User: The target is a head-tail connector protein from Gammaproteobacteria: MLLTLDEIKTARRDDQLPDGGFPPDPARDRFLTMLERAAHRHIEAITGRKLFAPGTAEAPLPDPLPDNALVLDGEQGEDIRLAMLLALGHWDDNREAVNVGNITTALPLGFAQLVSPYRWFSL
The starting design is an 80-residue minibinder: SMREIFRMLREIILEAEGMPPEEGQEVQQELVNIMHSLRRKPGESRYEEARRRLREILRRLPPEKYPRIRRMIRELIRAL

Co-folded model of the target and the binder:
């Protein structure tokens, strides 16, 4: 996953425990995981990019990276993560479309602004 | 710090997603534009321009609606 469940729940303003954690909610977790994966695939489809989390010692980046790779560090990482959270939030607010497998409802205009700079152009 | 400014901007952008599309779409677009402008422009005039654009958002919001978004924008203006 490119976003953690805690990051997603924080952005969705889910109720927090006094220690800053979230109560166990397996149905919510499955739904938000599905939405995160849908946001990931959608951004790859519209940008032509392959998205990667920043590499770590435990999970290094592929070597070599694909030509269309976008590593989510720095400003590009902030923009793409924010775009994922916007799409996720939109679908969470519009669950009827998601429940019938129709995620073609118009995304927020801010989403397009965040992803368009990173479009891959094969020459 | 600019890290705090961008964190505040992202939070407002996410909060604006909860608005009905007819009220929230322009707000989101302008906030993303302000964020990108602050990244690209050098100099102190960028803060004055960002404050002016944020005040215009406040002016255009429907009267007596969105108190949380209004508060967040005012806090951002103070931090700039």
């Amino acid at each position: 996953m490119l976003l953690t469940l805690d990051e997603i729940k924080t952005a969705r303003r889910d109720d927090q425990l006094p220690d800053g954690g979230f109560p166990p909610d397996p149905a919510r977790d499955r739904f938000l995981t599905m939405l995160e994966r849908a946001a990931h695939r959608h951004i790859e489809a519209i940008t032509g990019r392959k998205l990667f989390a920043p590499g770590t010692a435990e999970a290094p980046l592929p070597d070599p990276l694909p030509d269309n790779a976008l590593v989510l560090d720095g400003e590009q990482g902030e923009d793409i993560r924010l775009a994922m959270l916007l799409a996720l939030g939109h679908w969470d607010d519009n669950r009827e479309a998601v429940n019938v497998g129709n995620i073609t409802t118009a995304l927020p205009l801010g989403f397009a602004q965040l992803v368009s700079p990173y479009r891959w152009f094969s020459l | 710090s600019m890290r705090e400014i961008f964190r505040m901007l992202r939070e407002i952008i996410l909060e604006a997603e909860g608005m009905p599309p007819e009220e929230g779409q322009e707000v989101q677009q302008e906030l993303v534009n302000i964020m990108h402008s602050l990244r690209r422009k050098p100099g102190e005039s960028r803060y004055e321009e960002a404050r002016r654009r944020l005040r215009e958002i406040l002016r255009r919001l429907p009267p007596e609606k969105y108190p949380r978004i209004r508060r967040m924008i005012r806090e951002l203006i103070r931090a700039l």
What does the site look like?

Model: Binder helix 1 lies against a hydrophobic patch formed by target L82, L85 and L86, while helix 2 meets target L109, G110, Q113 and L114. Around them sit the target's acidic E75, E78 and D79 and basic R12 and R13. All structures and outcomes here come from computer predictions, not laboratory measurements.

User: What does E17L+R39Q do?

Model: Binder E17, on helix 1, forms a salt bridge with target R12 and touches L86 and H90, close to the like-charged D93. Binder R39, on helix 2, pairs with target E78 and D79. Predicted affinity decreases, so the start remains the working design. The binder shifts, its L17 resting on target L85 and L86 and its Q39 finding no steady partner. The new leucine may pull helix 1 out of position, but the swaps are not tested separately.

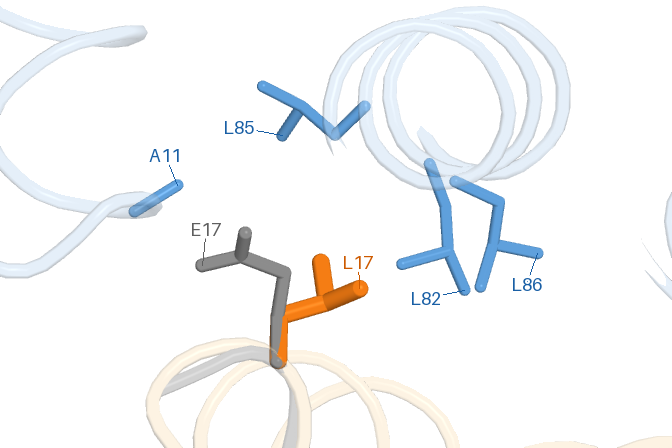
E17L near target A11, L82, L85 and L86, with the old side chain gray, the new one orange and target residues blue. The close-ups each come from a single predicted structure, whose polar contacts are dashed; the discussion ignores those that don't recur across predictions.

User: And I13G+V32T+R68F?

Model: Binder I13 rests on target L82 and L86, binder V32 on target Q113 and L114, and binder R68, on helix 4, lies near target R13. Predicted affinity decreases sharply, and the binder cannot be placed reliably. Glycine removes a side chain and threonine adds polarity, so both may weaken hydrophobic packing.

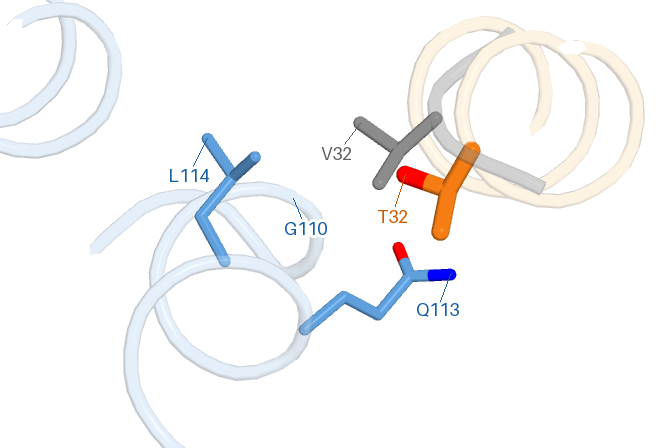
V32T with target G110, Q113 and L114.

User: What about I13F+Q25S+V32A+R39A?

Model: Besides changing binder I13, V32 and R39 again, this replaces Q25, which touches target L109 from helix 2. There is a large decrease in predicted affinity, with no dependable binding geometry. Phenylalanine might crowd the target's leucines while alanine at binder position 32 leaves a gap.

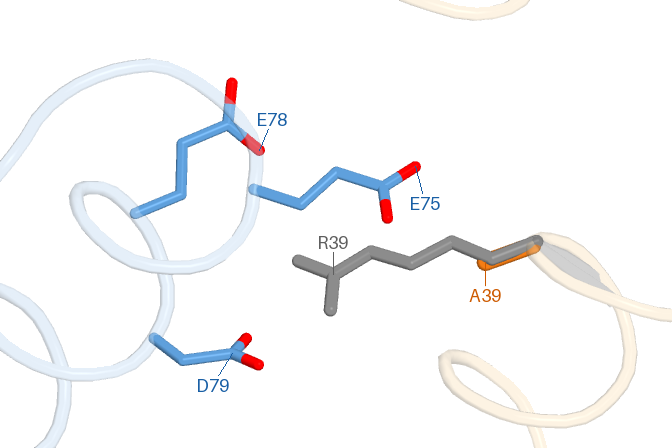
R39A with target E75, E78 and D79.

User: How does E17D+N33S+H36L fare?

Model: Binder E17 pairs with target R12. On helix 2, N33 hydrogen-bonds to target Q113, and binder H36 grazes target D79, Q113 and L114. Predicted affinity is essentially unchanged, and the mutant is not kept. Binder D17 still touches target L86, but the salt bridge and hydrogen bond disappear, suggesting that neither is essential.

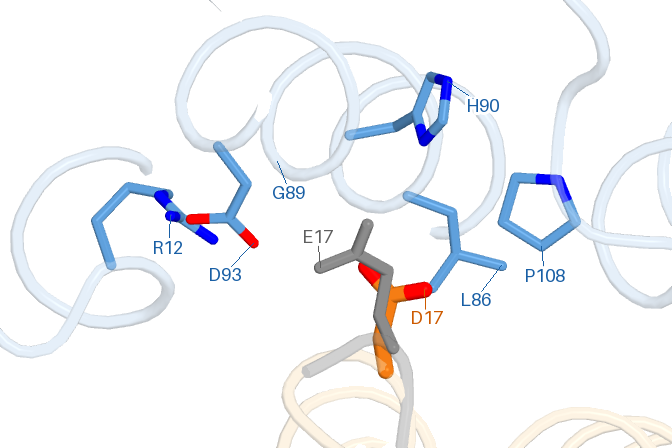
E17D with target R12, L86, H90 and D93.

User: What happens with L14W+E17I+Q28Y?

Model: Binder L14 sits on target L82, L85 and L86, a helical turn from binder E17, while binder Q28 hydrogen-bonds to the backbone of target G110. Predicted affinity decreases greatly, leaving the binder's placement uncertain. Tryptophan may be too bulky for the middle of the patch, though the other swaps could contribute.

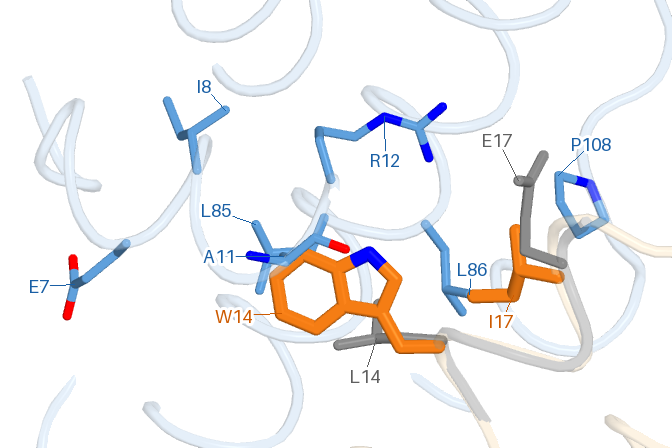
E17I and L14W with target A11, R12, L85 and L86.

User: And L14V+E17S+M35K?

Model: Binder L14 and E17 both touch target L86, and M35, on binder helix 2, lightly contacts target D79, L82 and L114. Predicted affinity decreases, and no reliable arrangement emerges. Valine may fall short of the patch, and lysine could bring a charge too close to hydrophobic surface.

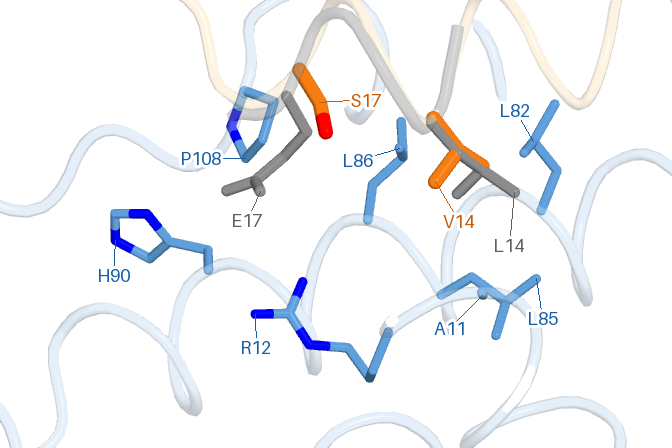
E17S and L14V with target R12, L82, L85 and L86.

User: What does E15P+Q29E+R39K give?

Model: Binder E15 forms a salt bridge with target R13, binder Q29 lies against target L109 and Q113, and binder R39 meets the acidic cluster. Predicted affinity decreases steeply, without a trustworthy model of the complex. Proline is a plausible cause, since it both removes the charge and tends to break helices.

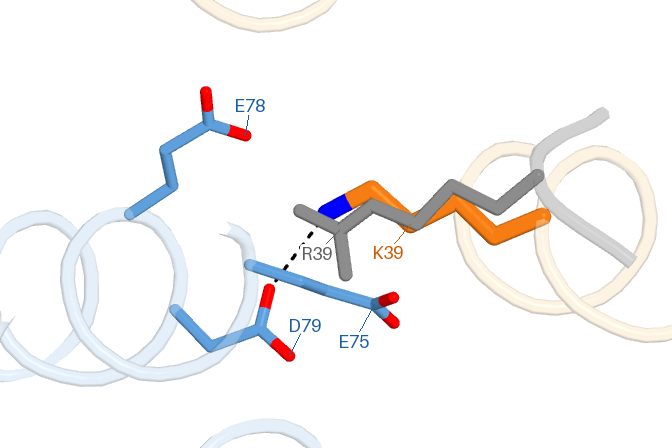
R39K with target E75, E78 and D79.

User: How about R10Q+I13R+E15I+Q29I?

Model: R10, on binder helix 1, pairs with target E78 and leans on L82. Binder I13, E15 and Q29 meet the target's leucine patch, R13 and Q113, respectively. Predicted affinity decreases. The binder docks differently, its new R13 bonding to the backbone of target Q16 and its I29 touching target P18. Losing salt bridges while facing the leucines with a charge probably disfavors the original arrangement.

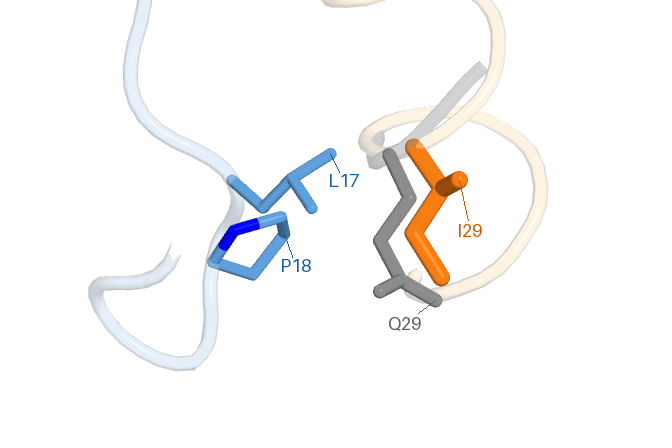
Q29I with target L17 and P18.

User: And R10F+V32L?

Model: Binder R10 contacts target E78 and L82, and binder V32 fits against target Q113 and L114. The decrease in predicted affinity is large, and the docking is unresolved. Phenylalanine cannot pair with an acid, and leucine may be too long for the valine's space; either could be responsible.

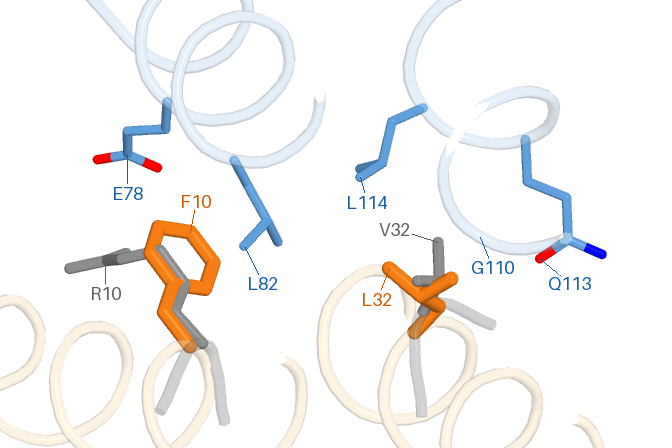
V32L and R10F with target E78, L82, Q113 and L114.

User: What comes of I13F+L14I+Q29D+R68E?

Model: Binder I13 and L14 cover the leucine patch, while binder Q29 touches target Q113 and binder R68 neighbors target R13. Predicted affinity decreases strongly, with no credible placement. Both patch residues stay hydrophobic, hinting that shape matters too, although the added acids cloud that reading.

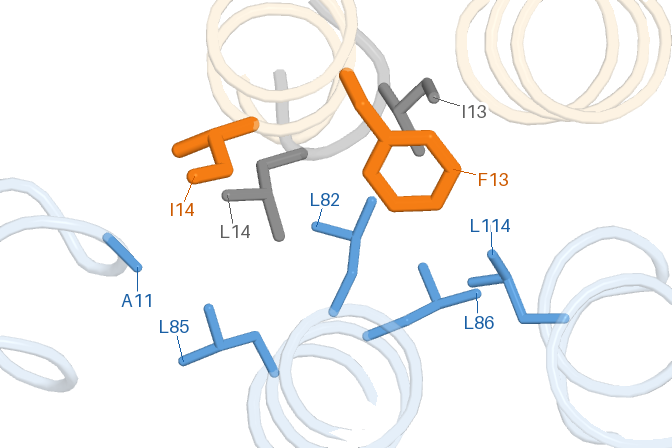
L14I and I13F with target A11, L82, L85 and L86.

User: What about E17S+H36Q?

Model: Binder E17 lies by target R12, H90 and D93, and binder H36 skims target D79, Q113 and L114. Predicted affinity increases, making this the working design. Both new residues touch the target only lightly. Elsewhere, binder F6 meets target E75, binder R10 moves its salt bridge from target E78 to E75, and hydrogen bonds to target Q113 are lost. A small neutral serine may ease repulsion from target D93 and let the helix settle, but its effect is not isolated.

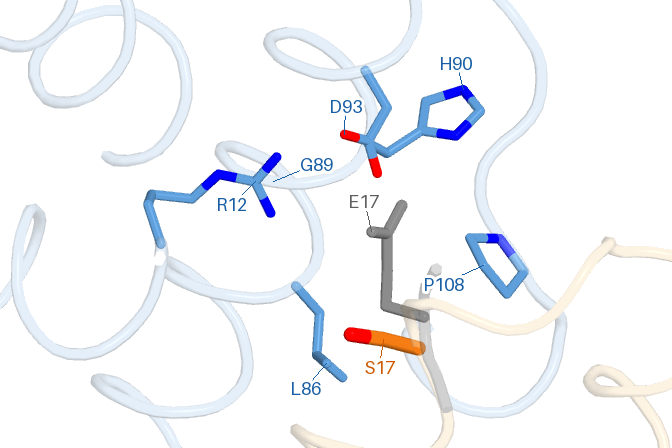
E17S with target R12, L86, H90 and D93.

User: How does E11Q+Q29S+R39Q compare with that?

Model: Binder E11 has no steady partner, binder Q29 rests on target L109 and Q113, and binder R39 now pairs with target E75 and D79. Predicted affinity increases again, and all three swaps are kept. Binder S29 hydrogen-bonds to target Q113 through both side chain and backbone, and binder Q39 bonds to target D79. Binder Q28, N33 and Q36 gain hydrogen bonds to target G110 or Q113, so helix 2 may be seated better.

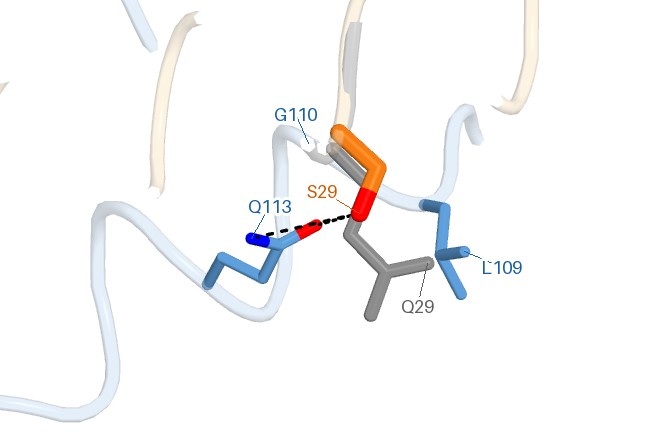
Q29S with target L109, G110 and Q113.

User: And I13L+S29L+N33D?

Model: Binder I13 covers target L82 and L86, while binder S29 and N33 hydrogen-bond to target Q113. Predicted affinity decreases sharply, and the model cannot settle on a placement. Replacing the serine's hydroxyl with bulk may disrupt helix 2's fit, while reshaping binder position 13 could disturb helix 1's.

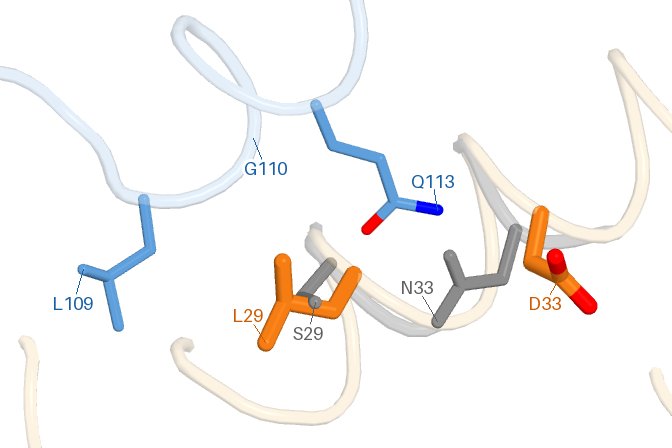
S29L and N33D with target L109, G110 and Q113.

User: What does R3Y+S29F+V32L do?

Model: Binder R3, early in helix 1, brushes target E75, and binder S29 and V32 both meet target Q113. This brings a large decrease in predicted affinity. Binder F29 lies on target L109 and Q113, and binder L32 on target G110 and L114. Although binder Q36 gains contact with target Q113, binder Q28 and Q39 lose their hydrogen bonds, as though the larger side chains prop helix 2 away.

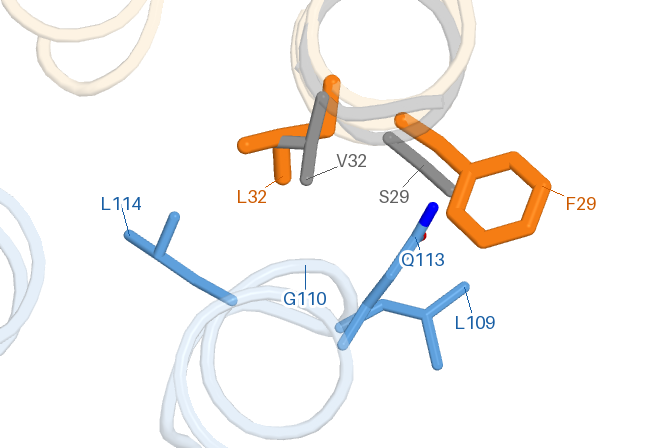
V32L and S29F with target L109, G110, Q113 and L114.

User: How about Q25D+E48V?

Model: Binder Q25 touches target L109, while E48, on binder helix 3, has no lasting target contact. Predicted affinity holds about level, so the working design stays. Binder D25 adds a hydrogen bond to the backbone of target L109, perhaps too exposed to water to matter.

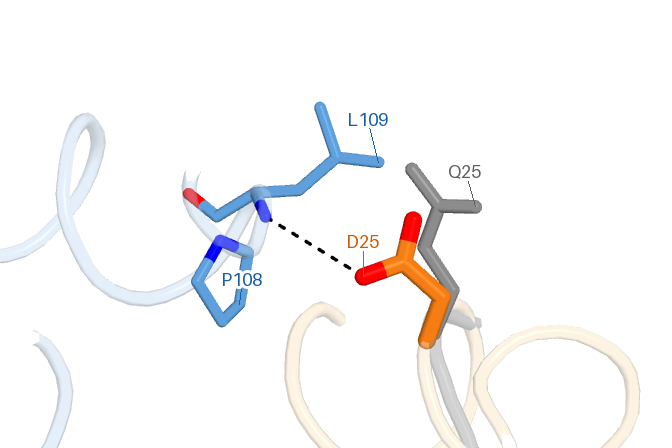
Q25D with target P108 and L109.

User: And R10V+Q28F+N33K+R68W?

Model: Binder R10 now bridges target E75 and D79. Binder Q28 and N33 bond to target G110 and Q113, respectively, and binder R68 remains near target R13. Predicted affinity decreases greatly, with no reliable structure to inspect. Removing the arginine from the acidic cluster is a likely contributor, though the three large replacements could also interfere.

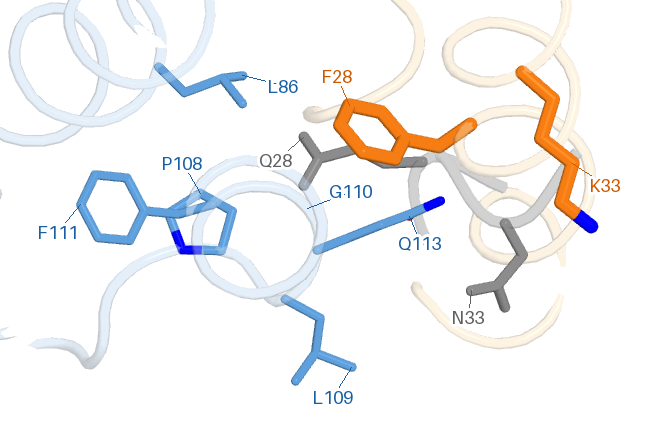
Q28F and N33K with target L109, G110, F111 and Q113.

User: What happens with G18S+Q28I?

Model: Binder G18, on helix 1, makes no steady contact, and binder Q28 hydrogen-bonds to the backbone of target G110. Predicted affinity hardly moves, and the mutant is set aside. Binder S18 finds no partner and binder I28 only grazes target G110, so that hydrogen bond appears dispensable.

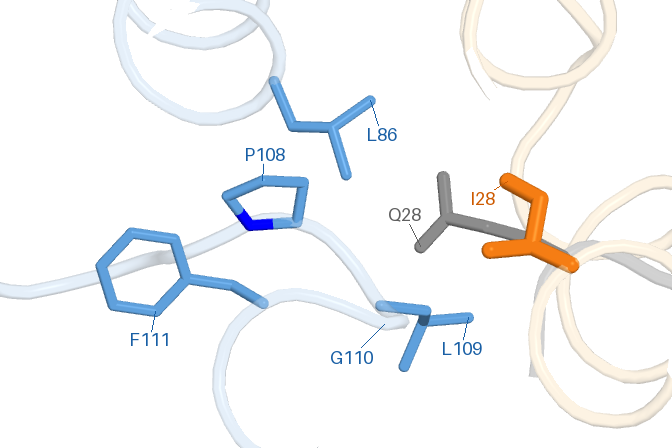
Q28I with target P108, L109, G110 and F111.

User: What about Q25D+V27T+Q28I+R68E?

Model: Binder Q25 and Q28 contact target L109 and G110, their helix 2 neighbor V27 has no steady partner, and binder R68 sits near the similarly positive target R13. Predicted affinity increases, and this becomes the working design. Binder D25 and I28 merely brush target P108 and G110, binder T27 and E68 make no stable contact, and binder N33 loses its hydrogen bond. No new contact explains the gain. Since Q25D and Q28I appear in earlier neutral mutants, relief of charge repulsion by R68E is plausible, but V27T or the combination could matter.

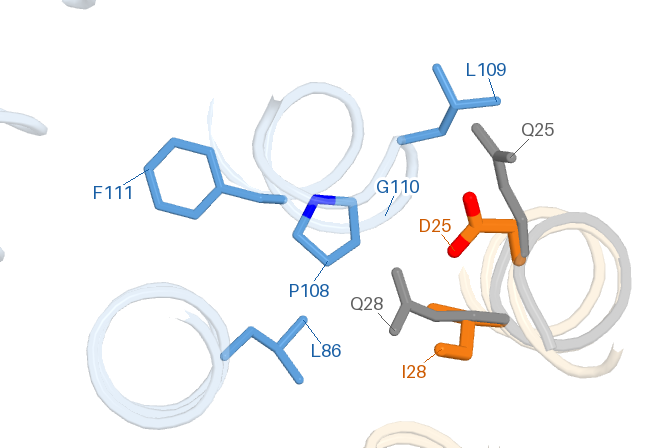
Q28I and Q25D with target P108, L109 and G110.

User: And E26R+N33G?

Model: On binder helix 2, E26 has no regular partner and N33 now only skims target Q113. Predicted affinity stays about the same, and neither swap is kept. Binder R26 and G33 are similarly uninvolved, suggesting that these positions contribute little here.

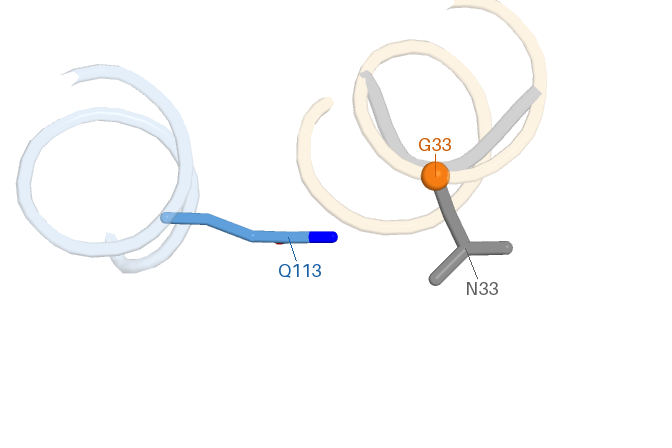
N33G with target Q113.

User: Which design is best overall?

Model: The working design carrying E11Q+E17S+Q25D+V27T+Q28I+Q29S+H36Q+R39Q+R68E, whose predicted affinity is far above the start's and whose interface is modelled with confidence. Its sequence is: SMREIFRMLRQIILEASGMPPEEGDETISELVNIMQSLQRKPGESRYEEARRRLREILRRLPPEKYPEIRRMIRELIRAL

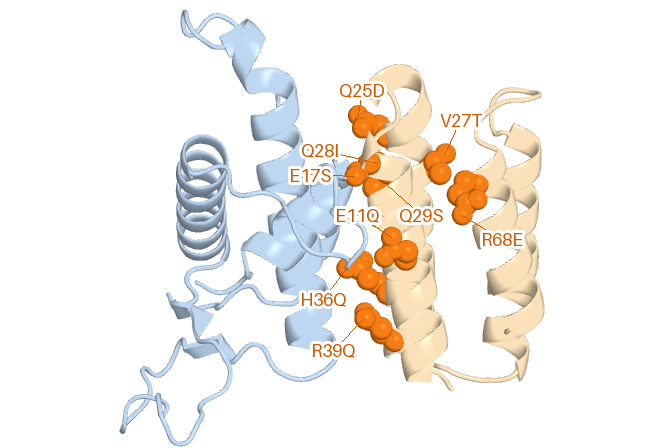
The whole final complex, with the target pale blue, the binder pale orange and side chains that differ from the start as orange spheres.

User: What does this target want from a binder?

Model: The predictions favor a closely fitted hydrophobic center with polar partners around it. On helix 1, binder I13 and L14 together cover target A11, L82, L85 and L86. Complementary charges flank them: binder R10 pairs with target E75 and D79, and binder E15 with target R13.

On helix 2, they favor compact side chains where the binder meets target Q113: serine at 29 for hydrogen bonding, and valine at 32, which also rests on target L114. Glutamines at binder positions 36 and 39 bond to the backbone of target Q113 and to target D79. A small neutral residue at binder position 17 and no positive charge at 68 also accompany predicted gains.

The predictions argue against removing binder R10, resizing or reshaping positions 13, 14 and 32, putting a bulky hydrophobic residue at 29, or placing proline in helix 1. Every mutant combines swaps, so these preferences for single positions remain inferences.